Engineer: The target is a 4-phosphopantetheinyl transferase family protein from Mucilaginibacter: MCLISTGNDIVALDLTDIKRTEQGRFYTQILSNSEQKLYQQVSCPQLPFNQYVWLLWSAKESAYKYLKRLTPELVFSPTQIIIQSLKAPNRSGNDVNVTLWESTCDGEFYSGTIVHLSSTLYFRSKTSASWIATVVDQNESFKNIYWGVKSITENSVESQSAEARYFLIDKLRPYFNDLHFKKSLIGYPVIFNNGNELNIPVSIAHHGNYVSYSFVLDQAKLLSDNCEVDWTA

The starting binder is a nanobody: QVQLVESGGGLVQPGGSLRLSCVASGFSISFYGMNWFRQAPGKEREFVAGVDFMSDSTYYADSVKGRFTVSRDDAKNTVYLQMNSLKPEDTGVYYCKRGESFSGPDLWGQGTQVTVSS

Here is the predicted structure of the unmutated complex.
């Protein structure tokens, strides 16, 4: 199938309000009843409930971004995007470098499944002392999925957006020589190389002092025969 | 359909007050940062005020600090901008914007005119 997608999200923990997050009036807008019960069933390292709420939020936002690319009319409804399973990593994220982390560095994640209508997606979430980063994919292996987080110093909304675009382009630059970032008609990012649209799903997110990216790239195809890859749709 | 509709603009004397409203349709503001921008004739749009959804934090341009207050009412799906001690330089079209961090197309309201003159 030629239609592939990606979706990611980033949550800056210092911009969340623990007391507000733990109020039933608030978190029931994010968590379904089954997801509230799921928290009690997960045997994992210490994950405070407020961080569980934002972890599931980031998975739902990532899933929405993934699905919206395929279904342009989709409206975000967090309680209709259901995390059905969650598995904790063996270690907490306290030792994660909060200023720069990329998926190629390690394999310790929260992981699980997401269901929306007839669609099933998988997610991986990296936690740290300062942020939660999440990516989704239709395959549980996350083969060819690249994602990462970096801190930024200027955090105005415009700076966050610009820095997220720069971070993504910096990671794609080894493979392509003239990258341009544009928005599609429905708002998701699209990458061009030498004026031609690349059929490479990309996603960016930003929150507070953090920016993140995800993209799908089959490096084996890039390296197997021709150095100049034509990614035209 | 997803849209933002501003209201509450008008003509006011210097020192007066106005309250702007921004009503959202087709999505819940509970899950978004919401911002106010303004544009004077012949000038670029400029940030005025915003509110974060993950906390109750609000933030303001220096030119309006202490005079303007942004707030949200999730039950009414509405964001407000209370503007006090208005000055002629506050004149312009005021726009509501949904925060970019949750993706989708840039979502702006149509704007509401505020005119401060004697």
């Amino acid at each position: 199938m030629c239609l592939i997608s990606t979706g990611n999200d980033i949550v800056a923990l210092d911009l969340t309000d623990i007391k507000r997050t733990e109020q039933g009036r608030f978190y029931t807008q994010i968590l379904s009843n089954s997801e509230q019960k799921l928290y009690q069933q997960v045997s994992c390292p210490q994950l405070p409930f407020n961080q569980y709420v934002w972890l599931l939020w980031s998975a739902k936002e990532s899933a929405y971004k993934y699905l919206k690319r395929l279904t342009p009319e989709l409206v975000f409804s967090p309680t209709q995007i259901i995390i059905q399973s969650l598995k904790a990593p063996n270690r907490s994220g306290n030792d994660v470098n909060v200023t720069l982390w990329e998926s190629t560095c390690d394999g310790e994640f929260y992981s699980g499944t997401i269901v929306h209508l007839s669609s099933t997606l998988y997610f991986r979430s990296k936690t740290s002392a300062s942020w939660i980063a999440t990516v989704v994919d239709q395959n549980e292996s996350f083969k060819n999925i690249y994602w990462g987080v970096k801190s930024i110093t200027e955090n105005s909304v415009e700076s966050q957006s610009a820095e997220a675009r720069y971070f993504l382009i910096d990671k794609l630059r080894p493979y392509f020589n003239d990258l341009h970032f544009k928005k599609s008609l429905i708002g998701y990012p699209v990458i061009f190389n030498n004026g031609n649209e690349l059929n490479i799903p990309v996603s960016i997110a930003h929150h507070g002092n953090y920016v993140s990216y995800s993209f799908v790239l089959d490096q084996a195809k890039l390296l197997s025969d021709n150095c100049e890859v034509d990614w035209t749709a | 359909q997803v849209q933002l509709v501003e209201s509450g603009g008008g003509l006011v004397q210097p020192g007066g007050s106005l309250r702007l409203s921004c009503v959202a349709s087709g999505f819940s503001i509970s899950f978004y940062g919401m911002n106010w921008f303004r544009q004077a004739p012949g000038k670029e749009r400029e940030f005025v005020a915003g509110v974060d959804f993950m906390s109750d934090s609000t933030y303001y341009a220096d030119s309006v600090k202490g005079r303007f207050t942004v707030s949200r009412d999730d039950a009414k799906n509405t964001v407000y901008l209370q503007m006090n001690s208005l000055k002629p330089e506050d004149t312009g079209v005021y726009y509501c914007k949904r925060g970019e961090s949750f993706s989708g197309p840039d979502l702006w309201g149509q704007g509401t005119q505020v005119t401060v003159s004697s």

Where do they meet?

Analyst: Every structure and binding effect here is inferred by computation, not observed. Numbering is sequential along each chain, with no antibody scheme.

The site is largely helical. Binder Phe31 in CDR1, with Phe53 and Met54 in CDR2, covers a hydrophobic patch around target Trp54 and Trp57. In CDR3, binder Glu100 and Asp106 form salt bridges with target Lys183.

Engineer: Is F31N with E100R an upgrade over the start for binding?

Analyst: No, it's a large predicted downgrade. No reliable pose emerges, so the explanation is inference: binder position 31 gives up the ring lying against target Gln29, Trp57 and Pro78, while position 100 reverses the charge that pairs with target Lys183. The start remains the incumbent, the best design so far.

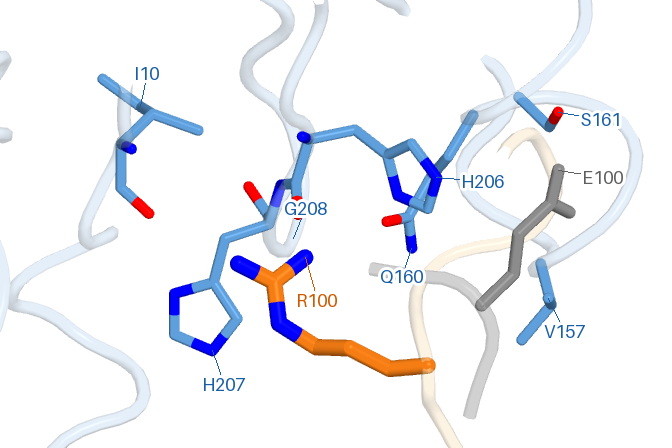
E100R, overlaid on the earlier pose near target Gln160, Ser161 and His206, with the old side chain gray, the new orange and target residues blue. Here and below, any dashes link polar atoms that lie close in one sampled model; the description keeps to bonds found in a majority of the models.

Engineer: Judge the G26A, F53W variant: does binding drop?

Analyst: No, predicted binding holds steady, and the incumbent stays. Binder Trp53 keeps the old contacts and reaches target Phe26 and Ile30, but binder Asp56 loses its salt bridge to target Arg20, perhaps offsetting that. Binder position 26 has little contact either way.

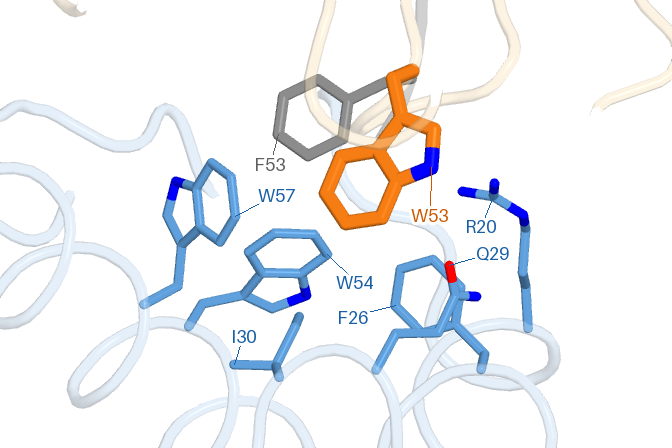
F53W among target Phe26, Ile30, Trp54 and Trp57.

Engineer: Is the D52Y, P105G variant an improvement?

Analyst: No, it's a long step backward in the predictions, with no dependable pose. Binder Asp52 only grazes target Leu15 and His207, but tyrosine may not fit there. Glycine removes the proline ring resting on target Ile186 and Gly187 and may loosen CDR3. Either could be responsible.

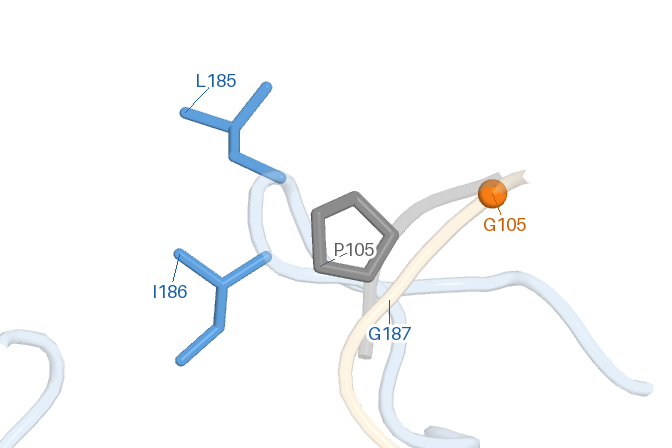
P105G beside target Leu185, Ile186 and Gly187.

Engineer: Is F31Y with F102Y an upgrade?

Analyst: No, it's computed as a sideways move, so neither is kept. Binder Tyr31 adds a hydrogen bond to the target's Gln29 backbone and contact with its Phe76. The ring at binder position 102 moves from target Glu61 to Lys65, and binder Asp56 again loses its salt bridge. Gains and losses may cancel.

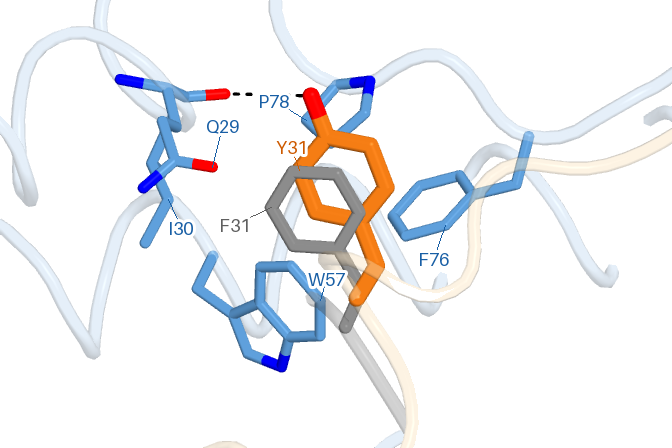
F31Y with target Gln29, Trp57, Phe76 and Pro78.

Engineer: Judge S55V with F102H: does binding drop?

Analyst: Yes, modelled binding drops. Binder Val55 fits more closely against target Leu15 and Thr16 than serine does, and binder His102 adds a hydrogen bond to target Glu61 and contact with Trp57 and Phe76. Binder Pro105 slips off target Ile186, but the contacts don't really explain the decline.

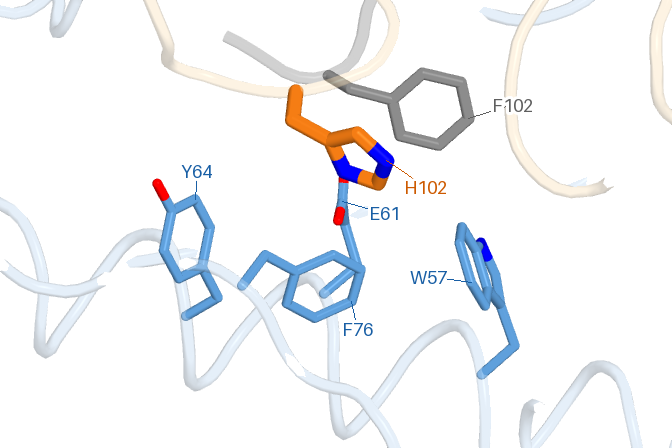
F102H near target Trp57, Glu61 and Phe76.

Engineer: Is F31Y with S103R an improvement over the incumbent?

Analyst: Yes, a predicted improvement, and both changes carry forward. Where serine merely brushes target Lys65, binder Arg103 forms a salt bridge with target Glu61 and lies against Trp57, Tyr64 and Phe76. An acid surrounded by aromatics suits arginine's flat, positive tip. Binder Tyr31 makes its hydrogen bond again, and binder Phe102 now meets target Lys183 and Ile204. The earlier tie involving F31Y points toward arginine, though neither change is isolated.

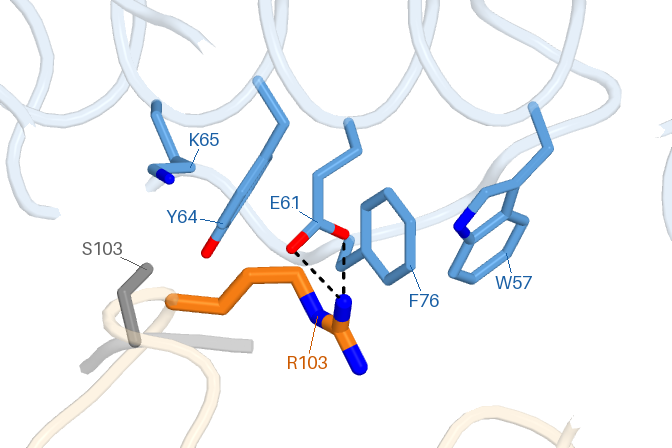
S103R among target Trp57, Glu61, Tyr64 and Phe76.

Engineer: Is N35I with F102Y an upgrade on that?

Analyst: Yes, it's a computed upgrade and becomes the incumbent. Binder position 35, previously without steady contact, now touches the nonpolar target Val157. Binder Tyr102 keeps the phenylalanine's contacts, adds target Pro189 and His206, and hydrogen-bonds to target Ser161. It sits differently than in the earlier F102Y variant, possibly because binder Arg103 now occupies the space by target Glu61.

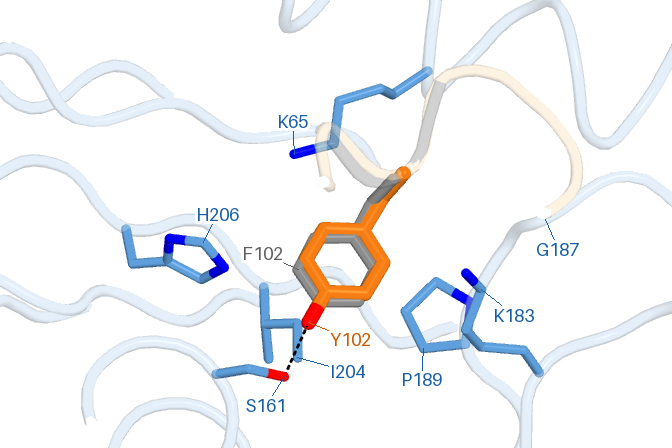
F102Y with target Ser161, Lys183, Pro189, Ile204 and His206.

Engineer: Judge the M54W, S55E variant: does binding drop?

Analyst: Yes, expected binding drops steeply, and no convincing pose remains. Binder Met54 nestles among target Val11, Thr16, Trp54, Trp57 and His207, where rigid tryptophan may be too bulky. Glutamate replaces a serine hydrogen-bonded to the target's Leu15 backbone and could repel its Asp17.

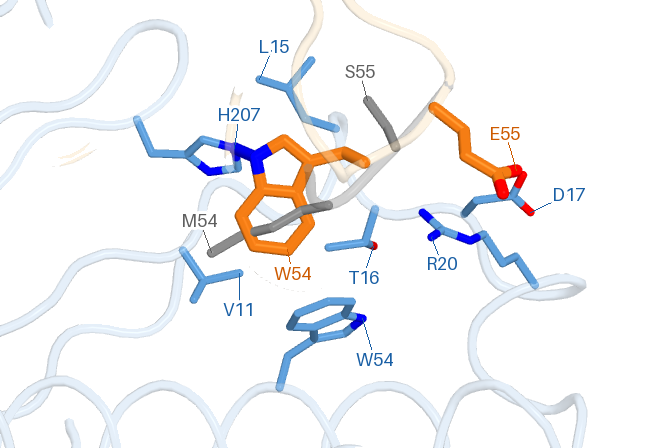
M54W and S55E near target Val11, Leu15, Asp17 and Trp54.

Engineer: Is D56G with R103N an improvement?

Analyst: No, it's a predicted step backward. Short, neutral asparagine gives up arginine's salt bridge and aromatic neighbors, instead touching target Lys65 and Lys68 and hydrogen-bonding to the former's backbone. That looks costly, but glycine may contribute: although binder position 56 only skims target Arg20 either way, neighboring Ser55 loses its hydrogen bond.

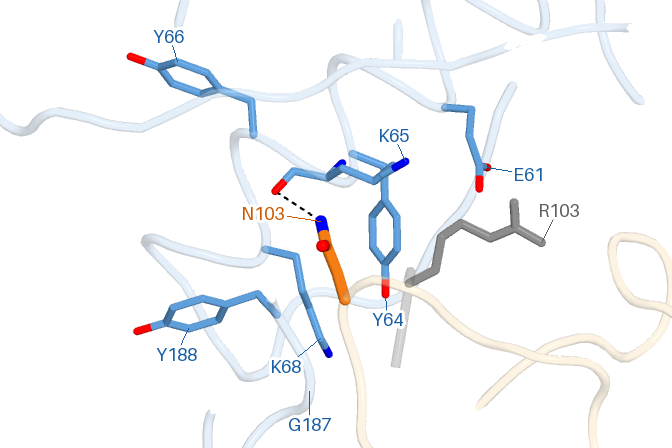
R103N with target Glu61, Tyr64, Lys65 and Lys68.

Engineer: Is F53L with S55R an upgrade?

Analyst: No, it's modelled as a severe downgrade. Binder Leu53 keeps the backbone hydrogen bond to target Arg20 but loses the ring's packing against target Phe26, Trp54 and Trp57, probably for lack of a broad face. Binder Arg55 trades serine's contacts for target His207, and binder Glu100 loses its salt bridge.

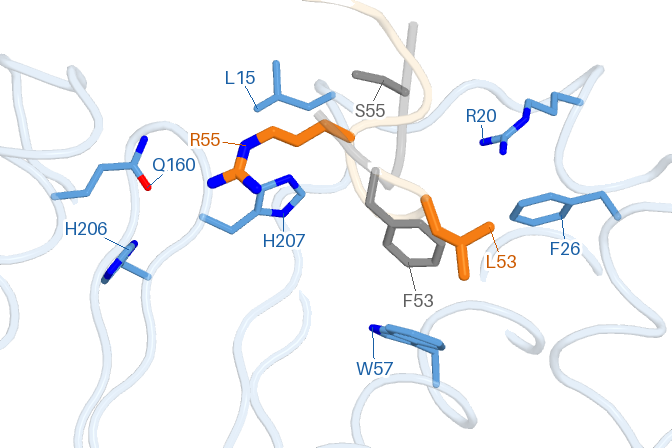
F53L and S55R near target Arg20, Phe26, Trp57 and His207.

Engineer: Judge I35N with F53W: does binding drop?

Analyst: No, predicted binding climbs, making this the incumbent. Binder Trp53 extends the hydrophobic packing to target Ile30, while restoring Asn35 leaves the binder only brushing target Val157, so close contact there seems dispensable. Binder Arg103 loses contact with target Trp57 and a hydrogen bond to Tyr64. F53W is also part of an earlier tie, so any benefit probably depends on its surroundings.

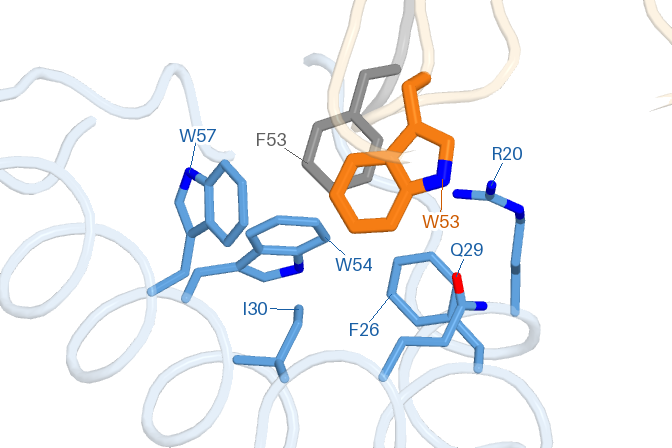
F53W with target Arg20, Phe26, Ile30, Trp54 and Trp57.

Engineer: Is the W53F, R103W variant an improvement?

Analyst: No, it's computed as a major step backward. Binder Phe53 gives up target Ile30, and binder Trp103 leaves the target's Glu61 pocket for its Lys65, Tyr188, Pro189 and Ser203. The salt bridges to target Lys183 disappear too. Since earlier incumbents carry Phe53, disruption of CDR3 is the likelier main cause.

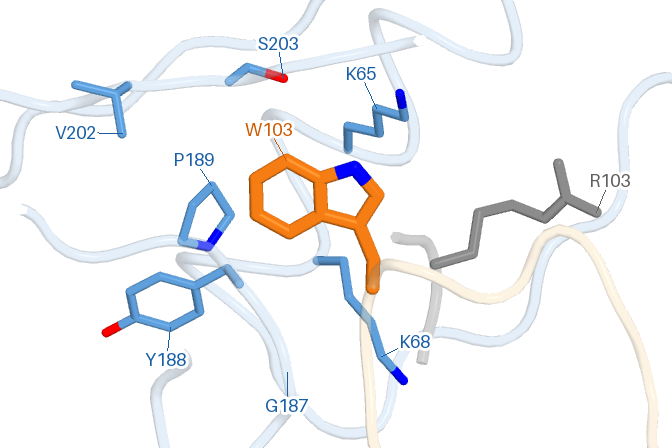
R103W beside target Lys65, Tyr188, Pro189 and Ser203.

Engineer: Is R103D with D106Y an upgrade?

Analyst: No, it's a large downgrade in expected binding. Binder Asp103 sits by target Ile204, plausibly repelled from arginine's old partner, target Glu61. Binder Tyr106 still touches target Lys183 but cannot replace aspartate's charge. Each change removes a salt bridge, and their costs can't be separated.

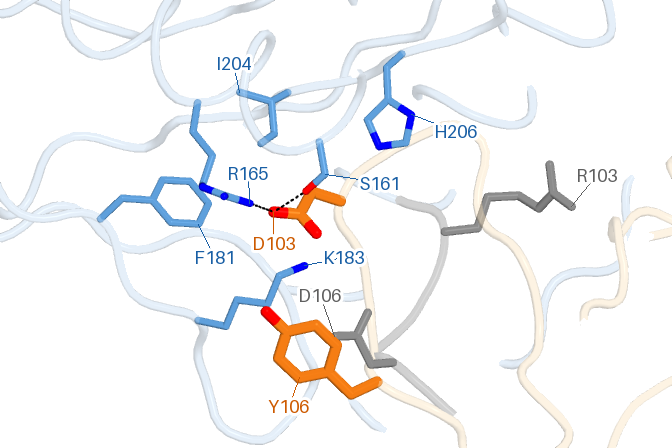
R103D and D106Y near target Lys183 and Ile204, with the old binder overlaid on the new pose.

Engineer: Judge Y31F with D56G: does binding drop?

Analyst: Yes, predicted binding drops sharply, and the pose shifts. Without the hydroxyl, binder Phe31 loses the hydrogen bond to target Gln29, along with contact with target Phe76. Binder Gly56 no longer rests on target Arg20, and binder Arg72 comes close to that like charge. Either change might unsettle the fit.

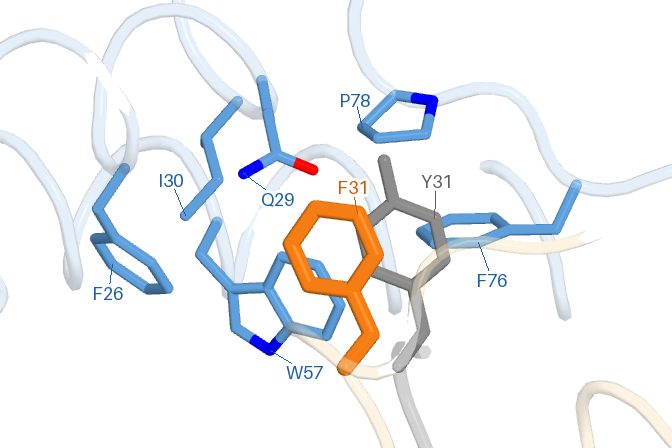
Y31F among target Gln29, Ile30, Trp57, Phe76 and Pro78.

Engineer: Which design comes out best overall?

Analyst: The incumbent carrying F31Y, F53W, F102Y and S103R, which has a confidently modelled interface and is predicted to bind far better than the start: QVQLVESGGGLVQPGGSLRLSCVASGFSISYYGMNWFRQAPGKEREFVAGVDWMSDSTYYADSVKGRFTVSRDDAKNTVYLQMNSLKPEDTGVYYCKRGESYRGPDLWGQGTQVTVSS

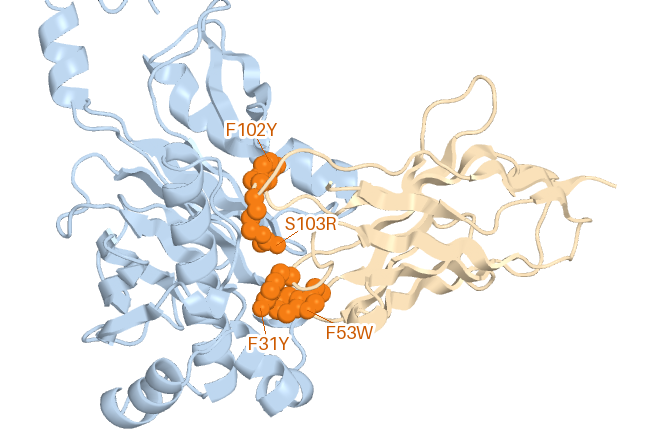
The final complex, with the target pale blue, the binder pale orange and side chains that differ from the start as orange spheres.

Engineer: What does this target want from a binder?

Analyst: The changes come in pairs, so individual preferences are inferences. On the hydrophobic patch, the predictions favor aromatics: binder Tyr31, whose hydroxyl can reach the target's Gln29 backbone, and binder Trp53, spanning target Phe26, Ile30, Trp54 and Trp57. Beside them, they favor keeping the binder's flexible Met54 and small Ser55.

In CDR3, they favor binder Arg103 at target Glu61, binder Glu100 and Asp106 at target Lys183, and binder Tyr102 against target Pro189 and Ile204.

Variants fare worse in the predictions when they remove or reverse those charges, add bulk at binder positions 52, 54 or 55, lose the ring at 31 or 53, or put glycine at 56 or 105. Extra contacts alone are not enough: the favored designs add packing while keeping the CDR3 charge pairs intact.